# Side-chain replacements in a minibinder for a DUF4304 protein

The target was a DUF4304 domain-containing protein from Eubacteriales.

Target sequence: MENIFKDIMESVYAELKPLGYKKDGQNFRLFQEDGLCKIINFQRDRWNTKESIAFTMNTGIYFEKDVSIQNKKFKEYECLIRNRLLSDKWWHIDADADCDAVKEDVVGSLDLVQEYFNEFKSREETIKRILNNEAQQYSDTIVMKYDTAKMLADMGYEREVYDRIKDTDPKYKFLFELAEELRSRV

Starting binder sequence: KKITITIVDKGTDEDGESTYRLELSDGTVVEVRVPAYDPKALLEVVERVEAAILAADPSAEVEITLRRV

A model of the two together, with the target as the first chain:
């Protein structure tokens, strides 16, 4: 089954390579000149065997910390915007699976990914979408909310981040303290 | 009356699954695993723990902090 999985990844790459993606195993990264990066990650089930592989597709939007330095190995879980577009969809390959049909289904799902990624055309526009709550639903853990706010403030959007988090319930001390810190500077 | 829920961020594994531990100031510990596709799972557990605290003592003040390992 490992050879079949690798063949599926090669078929994914055949579709993505003309669009400028770089392949790294089951990760496919697109690096834009403005430091906005995109990743398609195929996650294998932790309980897979040599005879049975299940996998799903994750997407991520990554912001280079320094626009002049490309992080060629960034991970999907390091992305501030993370999304599993197909929710509960897991592809299965085993001795009984129609592997050509699975491959066609995987490759066919890439159109949905490209449509989704077209919502995030540039670094600047993506930051504006986050600040306007147009992308936050994709990065919605309380810890990710803090990390997004902290990163955007460090990038110089202190007033906009403050406006977004200023009404944080004081019980969320880490967010509330960030808001208070920003208030003193804006 | 002040009860602190510390979210201990234990990091993210290679499969994109994050593990958190909620440590309450009374010594209670709750382990939480957040799958990559369920962005609200951590908040829901935190809110459930807070509700349980307030059910036991309605006058409690709950504070939520973050620590990274």
């Amino acid at each position: 089954m490992e050879n079949i999985f690798k063949d599926i990844m090669e078929s994914v790459y055949a579709e993505l390579k003309p669009l400028g993606y770089k392949k790294d195993g089951q990760n496919f990264r697109l690096f834009q000149e403005d430091g906005l990066c995109k990743i398609i990650n195929f996650q294998r089930d932790r309980w897979n065997t040599k005879e049975s592989i299940a996998f799903t597709m994750n997407t991520g939007i990554y912001f280079e910390k320094d626009v002049s330095i490309q992080n060629k190995k960034f991970k999907e879980y390091e992305c501030l915007i993370r999304n599993r577009l197909l929710s509960d969809k897991w592809w299965h390959i085993d001795a009984d699976a129609d592997c050509d049909a699975v491959k066609e289904d995987v490759v066919g799902s890439l159109d949905l990914v490209q449509e989704y990624f077209n919502e995030f055309k540039s670094r600047e526009e993506t930051i504006k979408r986050i600040l306007n709550n147009e992308a936050q639903q994709y990065s919605d853990t309380i810890v990710m909310k803090y990390d997004t706010a902290k990163m955007l403030a460090d990038m110089g959007y202190e007033r906009e981040v403050y406006d977004r988090i200023k009404d944080t319930d004081p019980k969320y001390k880490f967010l509330f303290e960030l808001a208070e810190e920003l208030r003193s500077r804006v | 009356k002040k009860i602190t829920i510390t979210i201990v961020d234990k990091g993210t594994d290679e499969d994109g699954e994050s593990t958190y531990r909620l440590e309450l100031s009374d010594g209670t510990v709750v382990e939480v695993r957040v799958p990559a596709y369920d962005p609200k799972a951590l908040l829901e557990v935190v809110e459930r723990v807070e509700a349980a605290i307030l059910a036991a003592d309605p006058s409690a003040e709950v504070e939520i902090t973050l620590r990274r390992v």

All structures and binding effects described here were computed, and none was measured.

## Y37W + L66Y

The starting design served as the first template. Its loop residue Tyr37 rested against target Arg84, while Leu66, on the fourth strand, packed against target Val143, Tyr146 and Phe174.

The predicted effect of enlarging both was negative, and the template was kept. The variant could not be placed reliably on the target, so its contacts were unknown. Either the bulky indole or the hydroxyl brought to a hydrophobic patch may have fitted poorly.

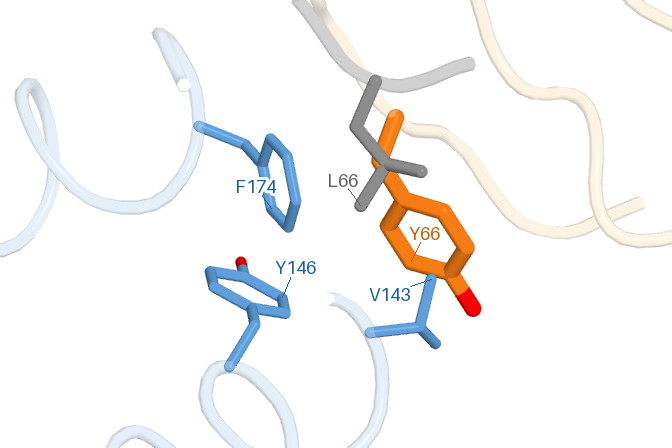
L66Y beside target Val143, Tyr146 and Phe174, with the old side chain in gray, the new one in orange and target residues in blue. These views use one predicted model apiece and draw its polar contacts as dashes; the discussion ignores those that don't recur across predictions.

## R33Y

Arg33, on the binder's third strand, lay close to another positive charge, target Arg46.

Computed binding went up with tyrosine, and this variant became the template. Tyr33 formed a hydrogen bond with Arg46. Exchanging a repulsive charge for a neutral hydrogen-bonding group probably explained the gain.

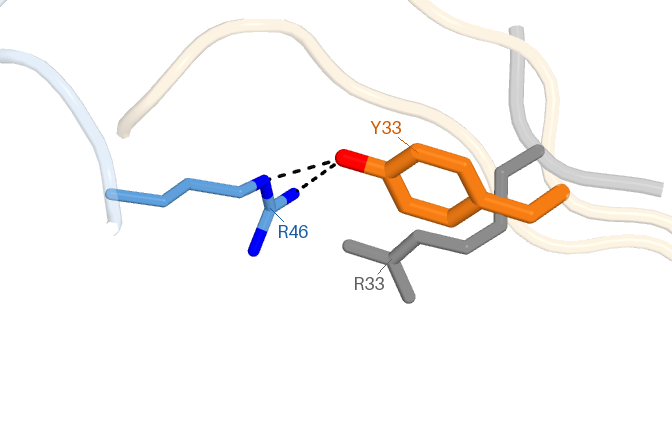
R33Y beside target Arg46.

## L43S

Leu43, in the binder's helix, packed against target Tyr172.

Serine left computed binding essentially unchanged and was not adopted. It only grazed target Thr141 and Ile142, while binder Tyr37 gained contact with target Glu76. Leucine's packing may have contributed little, or the new loop contact may have offset its loss.

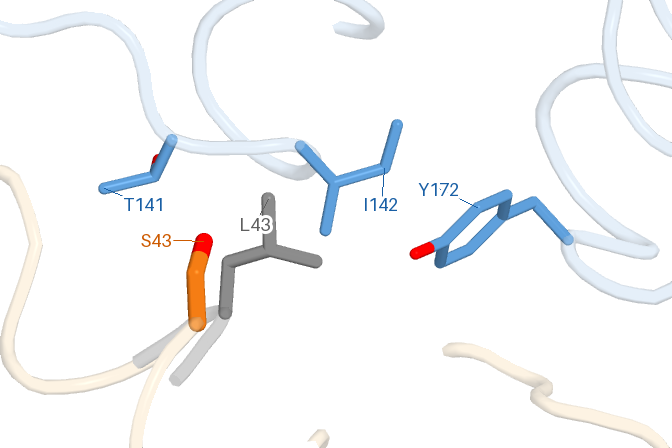
L43S with target Thr141, Ile142 and Tyr172.

## Y37Q + E50Q

In the template, Tyr37 hydrogen-bonded to target Asn58 and packed against it and Arg84. The binder's helical Glu50 lay against target Lys171 in a salt bridge.

With glutamine at both positions, the predicted effect was strongly negative, and the variant was dropped. No trustworthy binding arrangement emerged. Removing an aromatic ring and a complementary charge could have weakened separate anchors, though their shares were unknown.

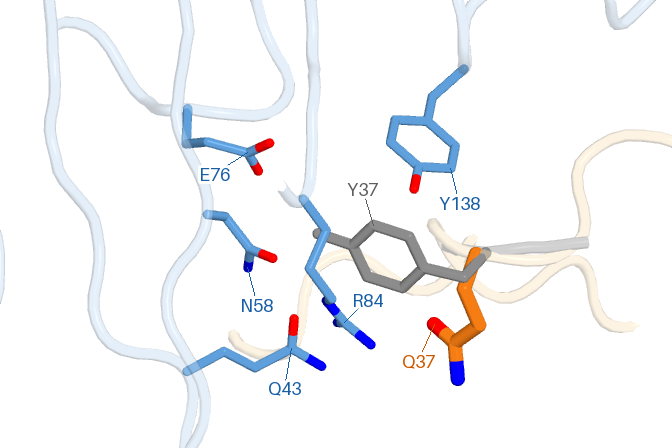
Y37Q with target Gln43, Asn58, Glu76, Arg84 and Tyr138, the variant overlaid on the earlier design's pose.

## E17K

Glu17, on the binder's second strand, hydrogen-bonded to target Gln43.

Reversing its charge sent computed binding down, so glutamate stayed. Lys17 lacked that bond and sat near target Arg46, and binder Pro39 lost contact with target Tyr138. As at position 33, a positive charge near Arg46 appeared unfavorable.

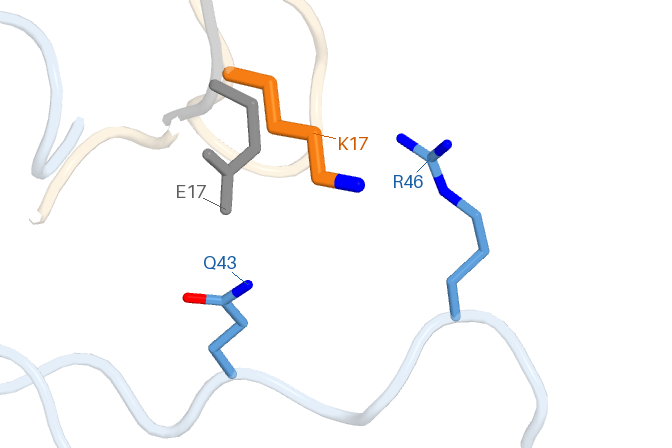
E17K with target Gln43 and Arg46.

## T12D

Thr12, on the binder's first strand, packed against target Tyr77.

Aspartate had a negative predicted effect and was discarded. It kept the Tyr77 contact and added a salt bridge to target Arg82, so the contacts did not explain the decline. Possibly the cost of desolvating a carboxylate, or of losing a strand-favoring threonine, outweighed the new pairing.

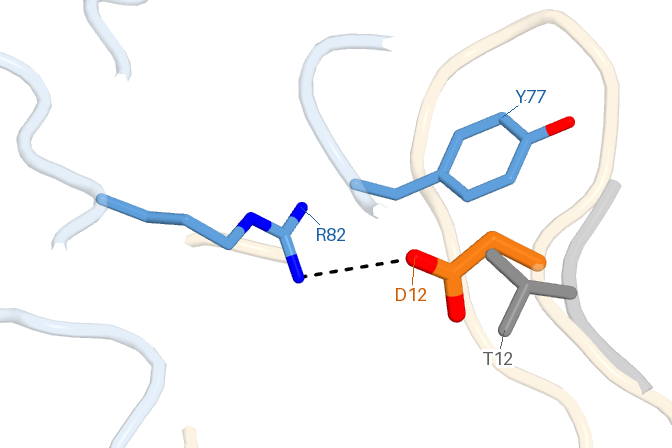
T12D with target Tyr77 and Arg82.

## L43M

Binder Leu43, still in contact with target Tyr172, was replaced by methionine.

The predicted effect was positive, and Met43 entered the template. It retained Tyr172 and also reached target Thr141 and Ile142. Its flexible, unbranched side chain probably followed this surface more closely than the branched leucine or short serine could.

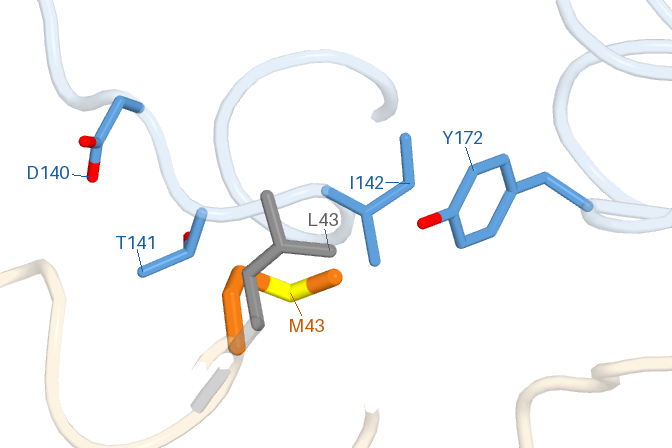
L43M with target Asp140, Thr141, Ile142 and Tyr172.

## G16F + M43L

Gly16, on the binder's second strand, made only glancing contact with target Tyr77 and Arg82. Binder Met43 packed against target Thr141, Ile142 and Tyr172.

Computed binding went down, leaving the template unchanged. Phe16 lay against target Arg46, and Leu43 kept only Tyr172. Binder Glu14 gained a salt bridge to target Lys75 but approached target Asp24, while binder Tyr37 lost its contacts with target Asn58 and Asn83 and its hydrogen bond to Glu76. The return to leucine probably cost something, as the preceding comparison suggested, but the part played by Phe16 was not isolated.

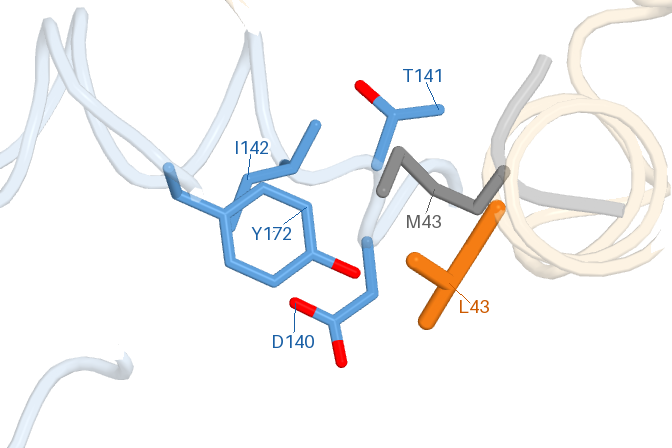
M43L with target Asp140, Thr141, Ile142 and Tyr172.

## M43F

Phenylalanine was next placed where binder Met43 met target Thr141, Ile142 and Tyr172.

This replacement had a negative predicted effect, and methionine was retained. Despite its size, Phe43 merely brushed Ile142 and Tyr172. The rigid ring apparently could not settle into the space. Since serine had matched leucine, shape seemed to matter more here than hydrophobic bulk.

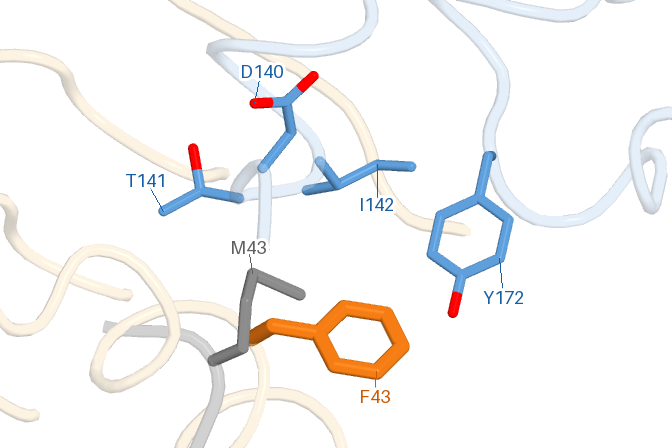
M43F with target Asp140, Thr141, Ile142 and Tyr172.

## T65D + L66F

These neighbors lay on the binder's fourth strand. Thr65 touched target Lys173, and Leu66 sat against target Val143, Tyr146 and Phe174.

Computed binding went up sharply, and the variant became the template. Both new side chains kept their predecessors' partners, although Asp65 was also near the like-charged target Glu177. The binder's loop shifted as well: Ala36 gained packing on target Tyr77 and a backbone hydrogen bond to Arg82, and Tyr37 gained target Asn41 while losing its packing on Asn58 and hydrogen bond to Glu76. The bond between binder Tyr33 and target Arg46 disappeared.

Phenylalanine may have filled the aromatic patch better, and aspartate may have suited the positive Lys173, but neither replacement could be credited alone.

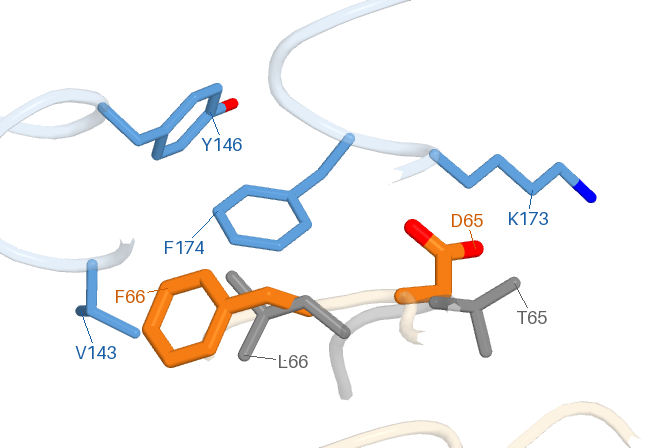
T65D + L66F with target Val143, Tyr146, Lys173 and Phe174.

## D38A + P39I

In the binder's loop, Asp38 was in marginal contact with target Arg82, and Pro39 nestled against target Arg82, Tyr138 and Ser139.

The predicted effect was markedly negative, so neither replacement was kept. Ala38 had no stable partner, and Ile39 lay against target Tyr138 and Thr141. Binder Ala36 lost its hold on target Tyr77 and Arg82, and binder Tyr37 left target Asn41. Binder Asp13 and Tyr33 regained polar contacts with target Arg46, as did binder Glu17 with target Gln43, evidently without compensating. Proline's constrained backbone may have held the loop in shape, although losing the aspartate could also have mattered.

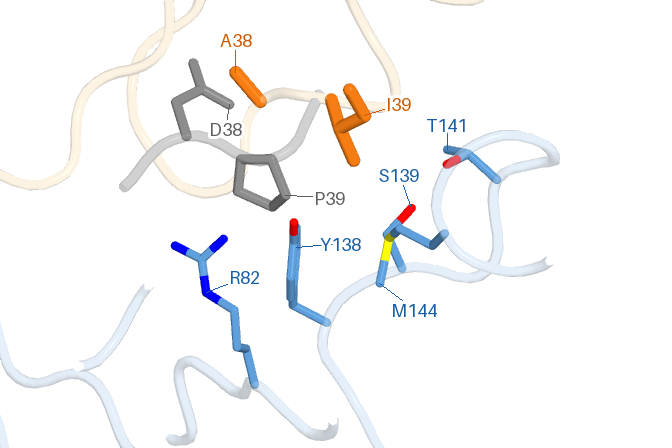
D38A + P39I with target Arg82, Tyr138, Ser139, Thr141 and Met144.

## V62L + D65T

On the binder's fourth strand, Val62 skimmed target Lys171, while Asp65 lay against target Lys173 and near Glu177.

Computed binding dropped steeply, and the template stood. Leu62 remained peripheral, Thr65 still touched Lys173, and binder Glu63 gained a salt bridge to that lysine. Binder Ala36 lost target Tyr77, and binder Tyr37 exchanged packing on target Asn41 and Gln43 for Arg84. The result was consistent with a role for Asp65, but the larger residue at 62 might equally have disturbed the binder's fit.

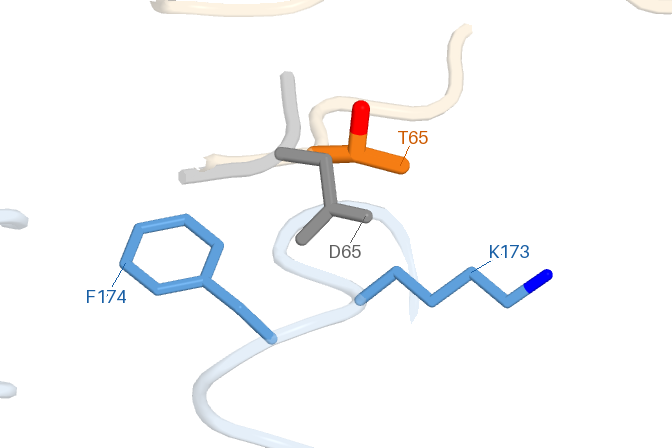
D65T with target Lys173 and Phe174.

## Y37L + I64P

Binder Tyr37 now packed against target Asn41, Gln43, Glu76 and Tyr77, with backbone hydrogen bonds to Arg84 and Tyr138. Binder Ile64 rested on target Tyr172 and made backbone-to-backbone hydrogen bonds with Lys171 and Lys173.

A large negative effect was predicted, and the variant was set aside. Its position on the target was too uncertain to assign contacts. Proline lacks an amide hydrogen and could have broken the backbone pairing, while leucine may have covered less of tyrosine's site.

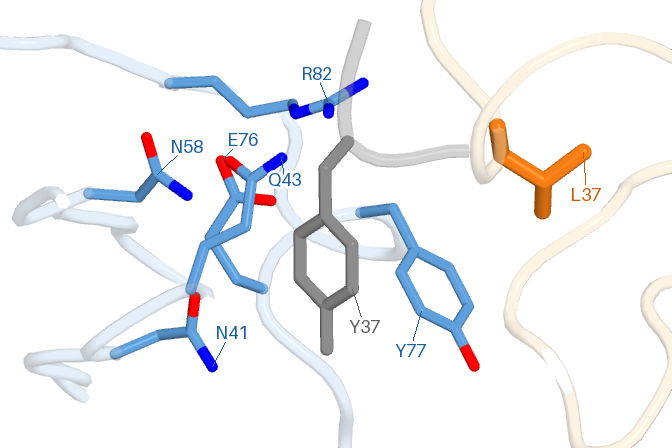
Y37L with target Asn41, Gln43, Asn58, Glu76, Tyr77 and Arg82, the variant overlaid on the earlier design's pose.

## F66M

Binder Phe66 occupied the patch formed by target Val143, Tyr146 and Phe174.

With methionine, computed binding went down a long way, so phenylalanine stayed. Met66 touched the same residues, and a backbone hydrogen bond of binder Tyr37 moved from target Arg84 to Arg82. The unchanged partners offered no explanation, but a flat, rigid ring probably fitted these aromatic neighbors better than a flexible chain. The earlier tyrosine variant, which also changed position 37, left open whether a ring hydroxyl was tolerated.

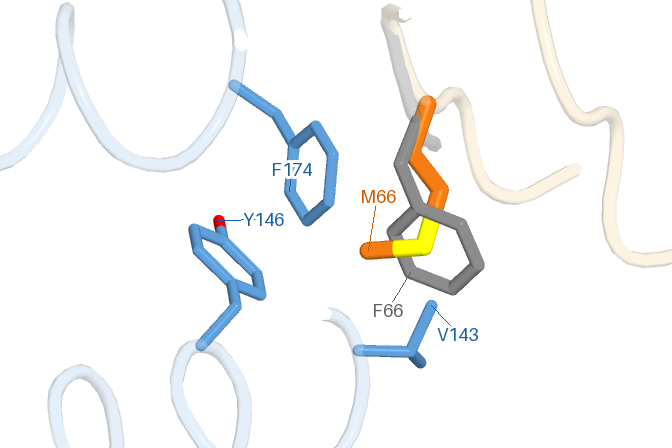
F66M with target Val143, Tyr146 and Phe174.

## Y37L + P39L

Both replacements fell in the binder's loop. Tyr37 packed against target Asn41, Gln43, Glu76 and Tyr77 and formed backbone bonds to Arg84 and Tyr138, while Pro39 touched target Arg82, Tyr138 and Ser139.

The predicted effect was strongly negative, and the template was retained. Leu37 packed only against target Arg82, and Leu39 moved to target Thr141, Val143 and Met144. Binder Asp65 gained a salt bridge to target Lys173, but binder Ala36 and Lys40 lost target Tyr77 and Ser139, respectively. The loop seemed to have slid out of its site, and the new hydrophobic contacts apparently could not make up for that.

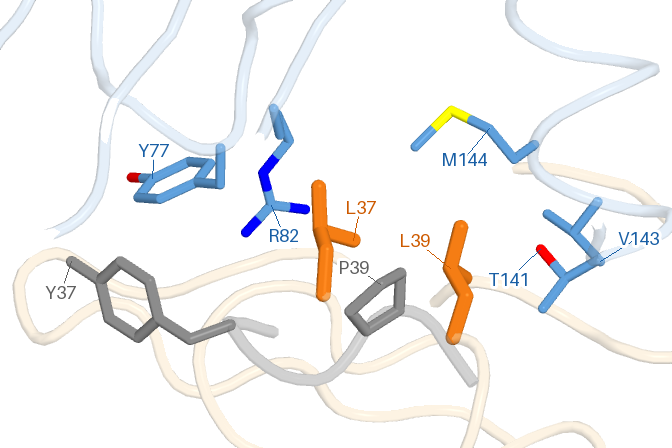
Y37L + P39L with target Tyr77, Arg82, Thr141, Val143 and Met144, the old binder overlaid on the new pose.

## D65E

Binder Asp65, against target Lys173 and near Glu177, was lengthened by one methylene group.

Computed binding fell substantially, and aspartate was kept. Glu65 added a salt bridge to Lys173 while remaining near Glu177, so the contacts did not account for the loss. The longer side chain may have been costlier to hold in place, or may have felt the repulsion more. As at position 12, a new salt bridge did not guarantee a predicted gain.

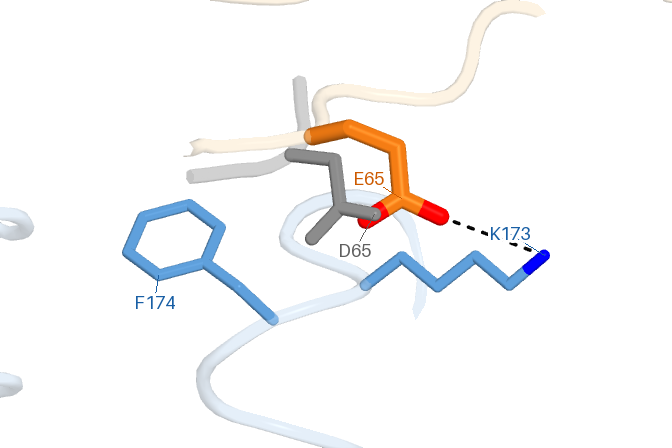
D65E with target Lys173 and Phe174.

## The resulting design

The best design carried R33Y + L43M + T65D + L66F. Its computed binding was far above that of the starting design, and its interface was predicted with confidence.

Final binder sequence: KKITITIVDKGTDEDGESTYRLELSDGTVVEVYVPAYDPKALMEVVERVEAAILAADPSAEVEIDFRRV

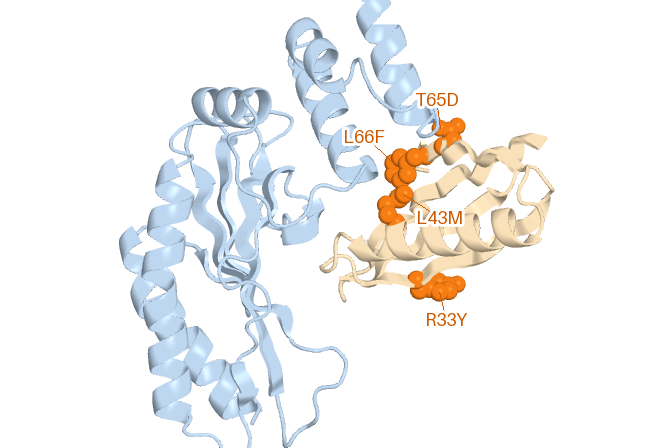
The final complex, with the target in pale blue, the binder in pale orange and side chains that differ from the start as orange spheres.

## What the predictions favored

The binder's fourth strand carried one part of the interface. The predictions favored phenylalanine at 66 against target Val143, Tyr146 and Phe174, and the short aspartate over glutamate at 65 beside target Lys173. Position 64 paired with the target's backbone, which argued against proline there. Salt bridges from binder Glu50 to target Lys171 and from binder Arg68 to target Asp147 persisted, though neither was tested alone.

The binder's loop from Ala36 to Pro39 carried the other part, around target Tyr77, Arg82 and Tyr138. Every variant that replaced Tyr37 or Pro39 lowered computed binding, always alongside another change, so keeping the tyrosine and proline was the better-supported choice. Nearby, flexible methionine was preferred at binder position 43, which ended up packing against target Ile142.

Around the edges, the predictions favored threonine over aspartate at binder position 12, glutamate over lysine at 17, and tyrosine over arginine at 33. They argued against placing positive charges near target Arg46, using phenylalanine at binder position 43, or adding salt bridges without regard to fit.